The target is transcription elongation factor Spt4 from Thermoprotei.

Target sequence: MVRKVPVASSRAFKACKNCRYLVPVHESRCPNCGSSDFVEEWSGMVIILSPERSKVAKALGITKPGRYALQLGPT

Starting antibody Fv, numbered sequentially along its heavy (H:) and light (L:) chains: VH: DVKLQESGGGLVQPGGSLKLSCAASGFLFSFFYMSWVRQTPEKRLEWVAYISYYGSSTYYPDTVKGRFTISRDNAKNTLYLQMNSLKEDTAMYYCARSLGPGDVPGPMTVWGAGTTVTVSS VL: DIQMTQSPSSLSASLGGKVTITCKASQDIGRKLAWYQHKPGKGPRLLIHYADTLQPGIPSRFSGSGSGRDYSFSISNLEPEDIATYYCLQFDGSPTFGGGTKLEIK

Computed backbone of the complex, before any changes:
């Protein structure tokens, strides 16, 4: 299941470039995939509760529950 | 399942033109940057083109700049490579999904199986 | 352009063994380096992103390390499906690949 939230300021969160997972800006490693490659500009937050039942999760390659950026970088 | 399938390869004369296509499925195409990468007969891999989500930015190495044009049609989930003035361009051409964003192309995360282009008299 | 020197160009190894491949960049690339596996008839497969991050579905016997200009990739407990050509890619500048390492089984 997916629930979209309004576009939020990226000041509090950054997105993992490898897996789209949203993490606080002070984190050095993505807790979802372990990558240290992040992007501070992102738009759209999707909340994935049941990735196996979510078309959006499958279409973005998301396999674990969590909060993910919909689009990375500037539009 | 994520799938990229290239087509349009073939034999072409020097100075000729060819347009490659790549059909994408199993993912939200417009949410990913895309690339073309080629493998030469010497087995070297060379990046040749990179395109942003909607095609507003495109990037090329000097070896193909001015001769190759990458484009995409997000409504058709299709990536293209127009190749003109062909010369030392014989290779297997791969369509690839890239880690964007950035002015410098990120690494390719998913690749197709490739289509062969042969430039020969 | 940033040049990548990959070594060795080929190697032979025994099942169950360990192999190590290196890439040296012509300048510091800030760990912006990826490792690929390429088998005939298929597209390359991304194994490792950002020098050391194993991609989903890739066995833990694959590993990467390094910083600055010097990077290493290893396969432990070698299996038959690991027979392939391996490439590094830097993405700090305009992307360039190493020359490849063909891995064969004895």
């Amino acid at each position: 299941m997916v629930r979209k939230v309004p576009v939020a300021s990226s000041r509090a969160f950054k997105a993992c470039k490898n897996c789209r997972y949203l993490v606080p800006v002070h984190e050095s490693r993505c807790p979802n995939c372990g990558s240290s490659d992040f992007v501070e500009e992102w738009s759209g937050m999707v909340i994935i509760l049941s990735p196996e039942r979510s078309k959006v999760a499958k279409a973005l390659g998301i396999t674990k529950p969590g909060r993910y950026a919909l689009q990375l970088g500037p539009t | 399942d994520v799938k990229l399938q290239e087509s349009g390869g073939g034999l072409v004369q020097p100075g000729g033109s060819l347009k490659l296509s790549c059909a994408a499925s199993g993912f939200l195409f417009s949410f990913f940057y895309m690339s073309w990468v080629r493998q030469t007969p010497e087995k070297r891999l060379e990046w040749v083109a990179y395109i942003s989500y909607y095609g507003s930015s495109t990037y090329y190495p000097d070896t193909v700049k001015g001769r190759f044009t990458i484009s995409r049609d997000n409504a058709k989930n299709t990536l293209y490579l127009q190749m003109n003035s062909l010369k030392e361009d014989t290779a297997m051409y791969y369509c690839a999904r890239s880690l964007g964003p950035g002015d410098v192309p990120g690494p390719m995360t998913v690749w197709g199986a490739g289509t062969t282009v042969t430039v020969s008299s | 352009d940033i040049q990548m020197t990959q070594s060795p160009s080929s190697l032979s190894a025994s099942l169950g063994g360990k192999v190590t491949i290196t890439c040296k960049a012509s300048q510091d690339i800030g760990r912006k380096l990826a490792w690929y596996q390429h088998k005939p008839g298929k597209g390359p497969r991304l194994l490792i992103h950002y020098a050391d991050t194993l991609q989903p579905g890739i066995p833990s016997r694959f590993s990467g390390s390094g910083s600055g200009r010097d990077y290493s990739f290893s396969i432990s407990n070698l299996e038959p499906e690991d027979i392939a050509t391996y490439y590094c890619l830097q993405f700090d500048g305009s992307p360039t690949f190493g020359g490849g390492t063909k891995l064969e089984i004895k």

All structures and effects on binding are computed estimates that no experiment has tested.

What happens on changing H:phenylalanine 27 to lysine?

Predicted binding is reduced relative to the starting design. H:Phe27 only grazes the target's Ala59, and the variant has no reliable pose, so the contacts leave the loss unexplained.

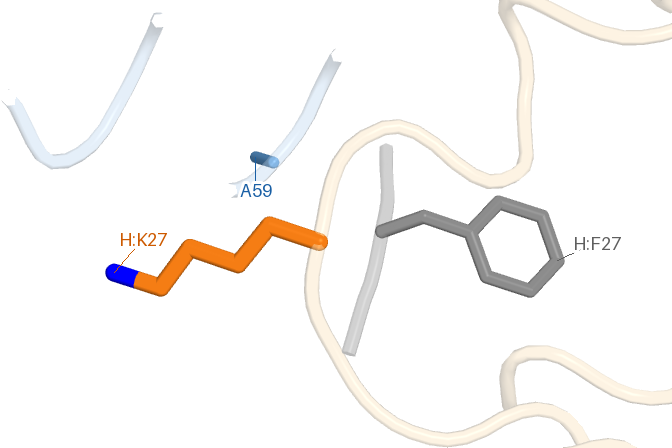
H:phenylalanine 27 to lysine, overlaid on the earlier pose near Ala59, with the old side chain gray, the new one orange and target residues blue. These views use one predicted model apiece and draw its polar contacts as dashes; the text follows the consensus of the predictions, so the two can differ.

How does H:phenylalanine 31 to arginine fare?

It outperforms the starting design in silico and is kept. This CDR-H1 position retains its backbone hydrogen bond to the target's Arg20 and its packing against Leu60, loses contact with Leu70, and now hydrogen-bonds to Gln71. A long side chain with a polar tip probably suits this partly hydrophobic, partly polar patch.

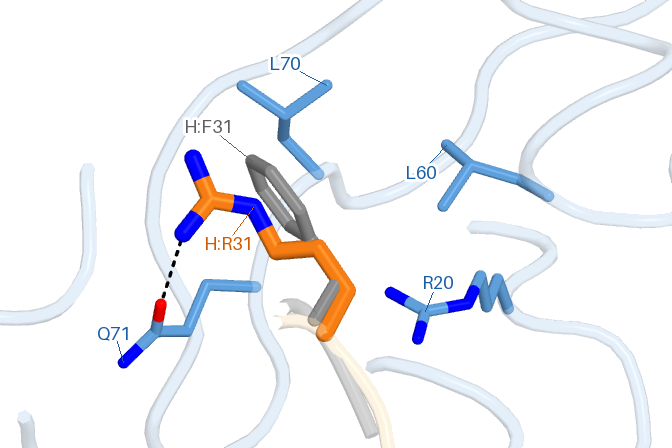
H:phenylalanine 31 to arginine, with target Arg20, Leu60, Leu70 and Gln71.

What about L:arginine 31 to tyrosine together with L:threonine 53 to arginine?

The pair is computed to be unfavorable, and its pose is uncertain. It removes a like charge near the target's Arg29 but introduces another in CDR-L2, where L:Thr53 hydrogen-bonds to the target's Gly34 backbone and rests against Ser35. Either substitution could be responsible.

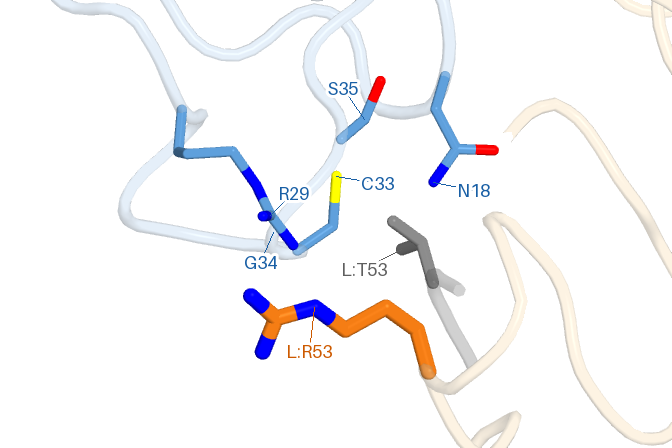
L:threonine 53 to arginine, with target Arg29, Gly34 and Ser35.

What comes of pairing H:arginine 31 to lysine with H:tyrosine 53 to serine?

Predicted binding is greatly reduced, and no dependable pose emerges. Both original residues touch the target's Gln71, and H:Tyr53 also packs against Leu72 and hydrogen-bonds to its backbone. Disturbing both at once may leave that loop poorly held.

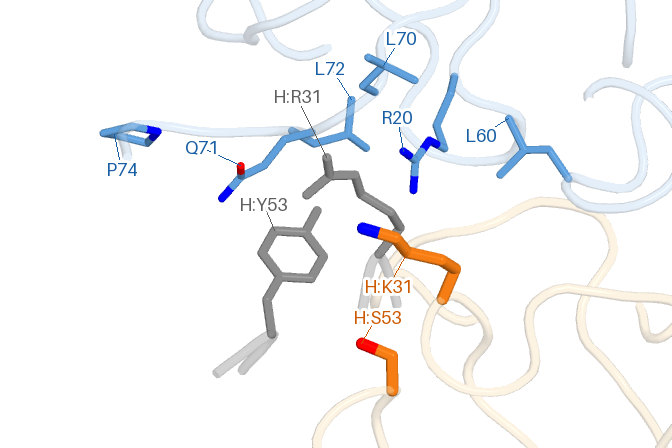
H:arginine 31 to lysine and H:tyrosine 53 to serine, with target Leu60, Gln71 and Leu72.

How do L:tyrosine 50 to histidine and L:threonine 53 to tyrosine do together?

They underperform the best design so far in silico. The original CDR-L2 residues lie along the target loop from Gly34 to Asp37. A bulky ring replacing threonine might crowd it, but without a trustworthy pose the cause stays open.

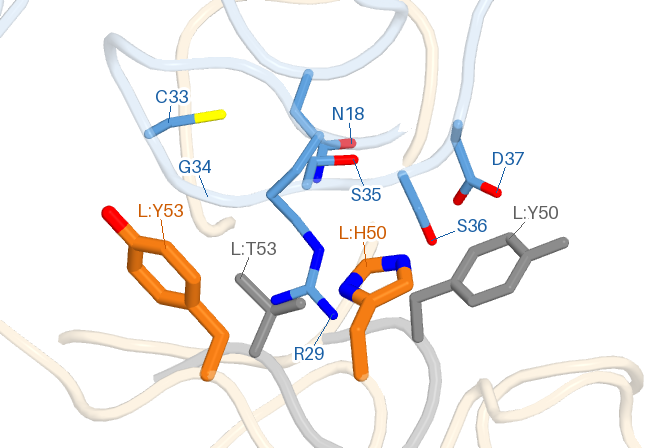
L:tyrosine 50 to histidine and L:threonine 53 to tyrosine, along target Gly34 to Asp37.

And H:leucine 99 to isoleucine with L:tyrosine 50 to methionine?

This variant is predicted to be advantageous, and both substitutions carry forward. H:Ile99 in CDR-H3 still packs against the target's Lys17 but no longer Asn18, while L:Met50 keeps Asp37 and lets go of Ser36. These reduced contacts do not explain the gain, and neither substitution can be credited alone.

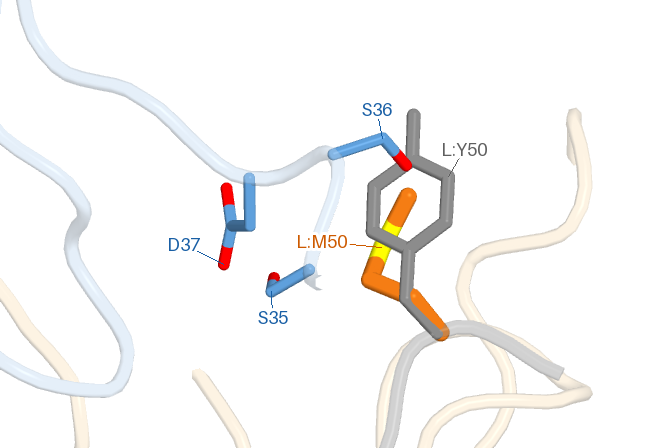
L:tyrosine 50 to methionine, with target Ser35, Ser36 and Asp37.

What does H:arginine 31 to asparagine do?

It is predicted to be deleterious. In the best design so far, H:Arg31 packs against both Leu60 and Leu70 of the target and hydrogen-bonds to Gln71. Asparagine keeps the backbone bond to Arg20 but trades those other contacts for a hydrogen bond to the Leu70 backbone, suggesting that reach matters here.

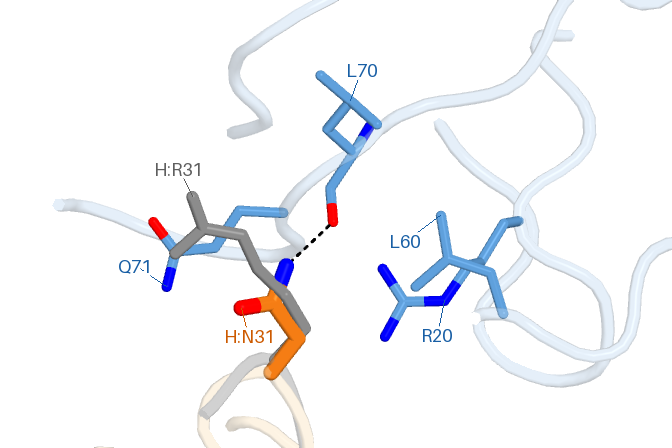
H:arginine 31 to asparagine, with target Arg20, Leu60, Leu70 and Gln71.

What is the effect of H:tyrosine 53 to tryptophan?

It is computed to be strongly unfavorable. The larger CDR-H2 ring still packs against the target's Gln71 but loses both the packing and the hydrogen bond with Leu72. H:Pro101 gains contact with Val39, yet H:Arg31 loses Leu70 and Gln71, and L:Thr53 loses its packing on Gly34. The extra bulk seems to unsettle the wider interface.

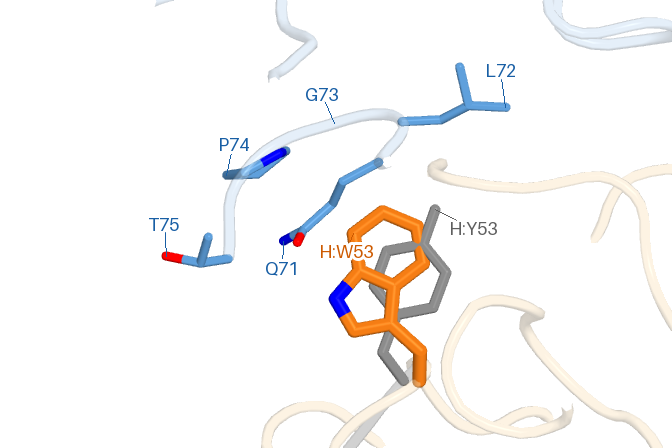
H:tyrosine 53 to tryptophan, with target Gln71 to Thr75.

How does H:glycine 26 to proline combine with H:proline 101 to tyrosine?

The variant underperforms badly in silico and has no convincing pose. H:Gly26 only skims the target, whereas H:Pro101 packs against its Leu72 and Gly73 and makes a backbone hydrogen bond to Lys17. Both substitutions alter backbone flexibility, so either could reshape a binding loop.

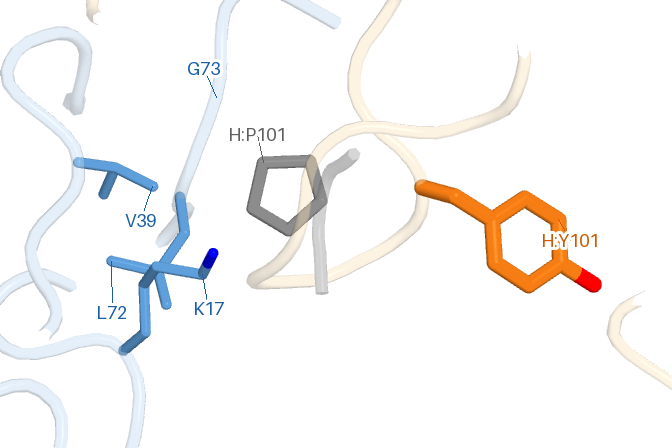
H:proline 101 to tyrosine, with target Lys17, Val39, Leu72 and Gly73.

What follows from L:glutamine 55 to leucine?

Predicted binding is reduced. Glutamine in CDR-L2 hydrogen-bonds to the target's Asn18, while leucine has no polar group and hardly touches it. The lost bond is the likely cost.

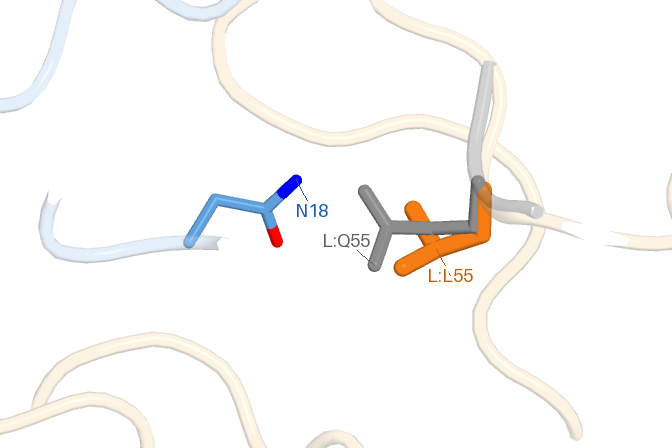
L:glutamine 55 to leucine, beside target Asn18.

What happens with H:leucine 28 to tryptophan?

It is predicted to be beneficial and joins the best design so far. This CDR-H1 position keeps its backbone-to-backbone hydrogen bond with the target's Ala59 and its packing against the helix at Ala59 and Leu60. The broad ring also reaches Leu70, plausibly covering more hydrophobic surface.

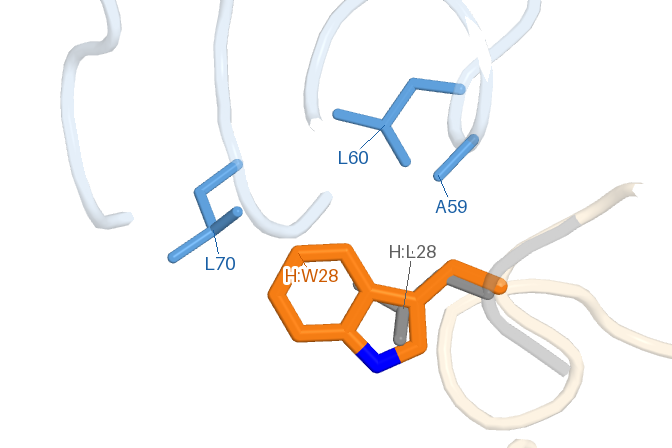
H:leucine 28 to tryptophan, with target Ala59, Leu60 and Leu70.

What about H:glycine 26 to glutamate with H:tyrosine 53 to serine?

Predicted binding is improved, and both are retained. H:Glu26 makes no stable target contact. H:Ser53 gives up tyrosine's contacts and hydrogen-bonds to the target's Gln71, while H:Tyr33 takes over bonding to the Leu72 backbone, H:Tyr54 packs against Gln71, and H:Pro101 reaches Val39.

The small serine may let its neighbors settle closer, though glutamate's share is unknown. The same serine fared poorly alongside H:Lys31 in an earlier design, so its value may depend on its surroundings.

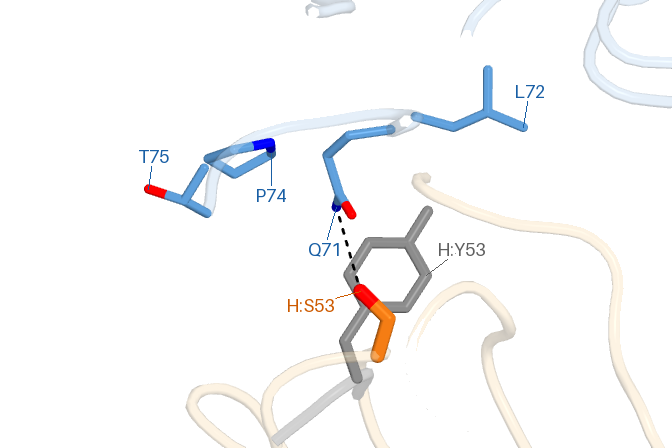
H:tyrosine 53 to serine, with target Gln71, Leu72, Pro74 and Thr75.

How does H:glycine 100 to leucine turn out?

It is predicted to be highly damaging, leaving the pose unresolved. Glycine makes only glancing contact with the target's Lys17 and Leu72. CDR-H3 may need its flexibility or lack room for a side chain here.

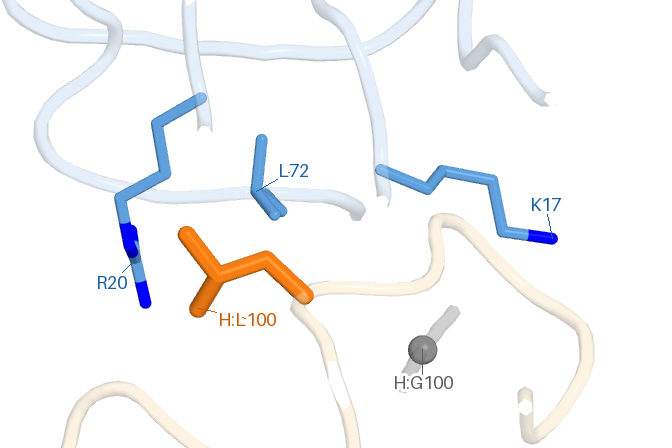
H:glycine 100 to leucine, overlaid on the earlier pose near target Lys17, Arg20 and Leu72.

And L:histidine 49 to arginine?

Predicted binding is sharply reduced. This framework histidine packs against the target's Asn18 and Asp37 and hydrogen-bonds to the latter. Arginine could in principle form a salt bridge with Asp37, but no reliable pose appears, perhaps because it is too long for the space.

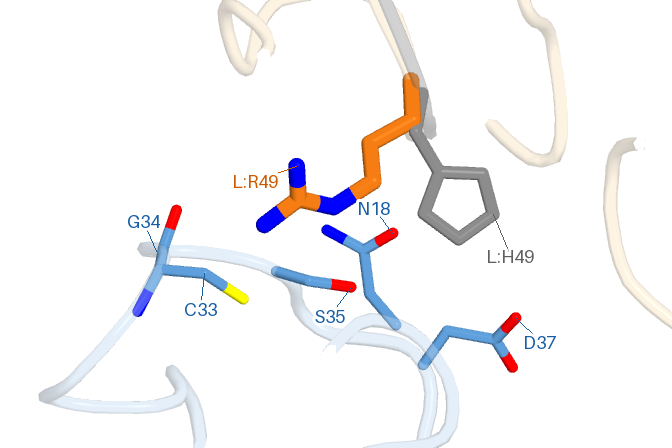
L:histidine 49 to arginine, overlaid on the earlier pose near target Asn18 and Asp37.

What results from H:arginine 31 to aspartate plus H:phenylalanine 32 to arginine?

The combination is computed to be very unfavorable, with no settled pose. Both original residues pack against the target's Leu60. A short acid and a charge in place of an aromatic ring probably suit that hydrophobic patch poorly, though their effects cannot be separated.

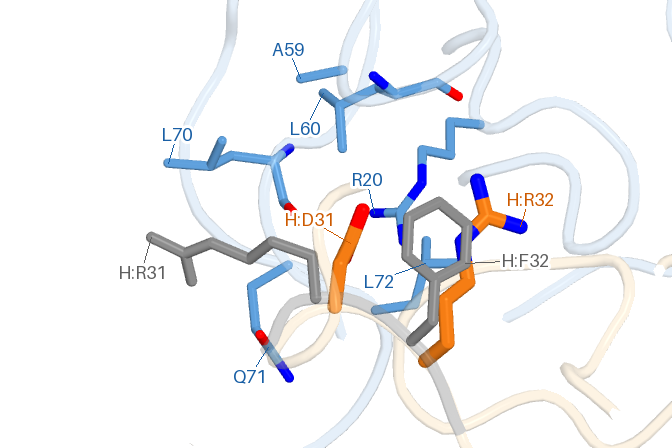
H:arginine 31 to aspartate and H:phenylalanine 32 to arginine, overlaid on the earlier pose near target Arg20, Leu60 and Gln71.

What does H:glycine 100 to glutamine do alongside L:methionine 50 to asparagine?

The variant underperforms by a wide margin in silico. H:Gln100 only brushes the target's Lys17, and L:Asn50 exchanges packing on Asp37 for a hydrogen bond to Ser36. Elsewhere, H:Tyr33 loses its bond to Leu72, H:Tyr54 loses Gln71, and L:Thr53 loses Ser35. This fits a need for glycine at H:100, but asparagine may contribute too.

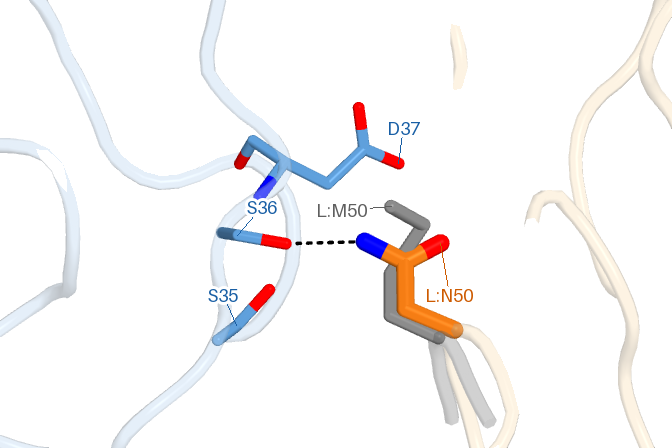
L:methionine 50 to asparagine, with target Ser35, Ser36 and Asp37.

Which design comes out best overall?

It carries H:Glu26, H:Trp28, H:Arg31, H:Ser53, H:Ile99 and L:Met50. Its predicted binding is greatly improved over the start, and its interface is modeled with confidence.

Final sequence: VH: DVKLQESGGGLVQPGGSLKLSCAASEFWFSRFYMSWVRQTPEKRLEWVAYISSYGSSTYYPDTVKGRFTISRDNAKNTLYLQMNSLKEDTAMYYCARSIGPGDVPGPMTVWGAGTTVTVSS VL: DIQMTQSPSSLSASLGGKVTITCKASQDIGRKLAWYQHKPGKGPRLLIHMADTLQPGIPSRFSGSGSGRDYSFSISNLEPEDIATYYCLQFDGSPTFGGGTKLEIK

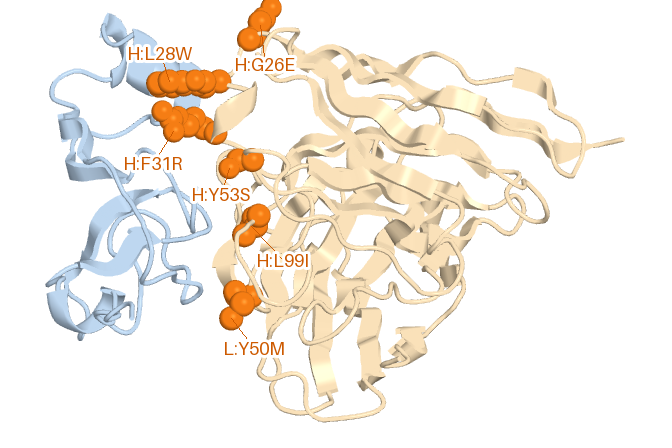
The final complex, with the target pale blue, the binder pale orange and the side chains that differ from the start as orange spheres.

What does this target want from a binder?

The predictions favor broad hydrophobic cover over the target's Ala59, Leu60 and Leu70, supplied by H:Trp28 and H:Phe32, with the long H:Arg31 also bonding to Gln71. At the target's Gln71 and Leu72, they favor a small polar H:Ser53 working with H:Tyr33 and H:Tyr54. Beside its Lys17, they favor compact H:Gly100 and H:Pro101 next to a hydrophobic H:Ile99.

The light chain's modeled contacts are largely polar: L:His49 with the target's Asp37, L:Gln55 with Asn18, and L:Asp52 in a salt bridge with Arg29, which L:Thr53 also hydrogen-bonds. L:Met50 adds packing against Asp37.

The predictions argue against asparagine at H:31, tryptophan at H:53, added bulk at H:100, arginine at L:49 and leucine at L:55. Large residues at L:53 and replacements for H:Phe32 or H:Pro101 also look risky, though they appear only in paired substitutions.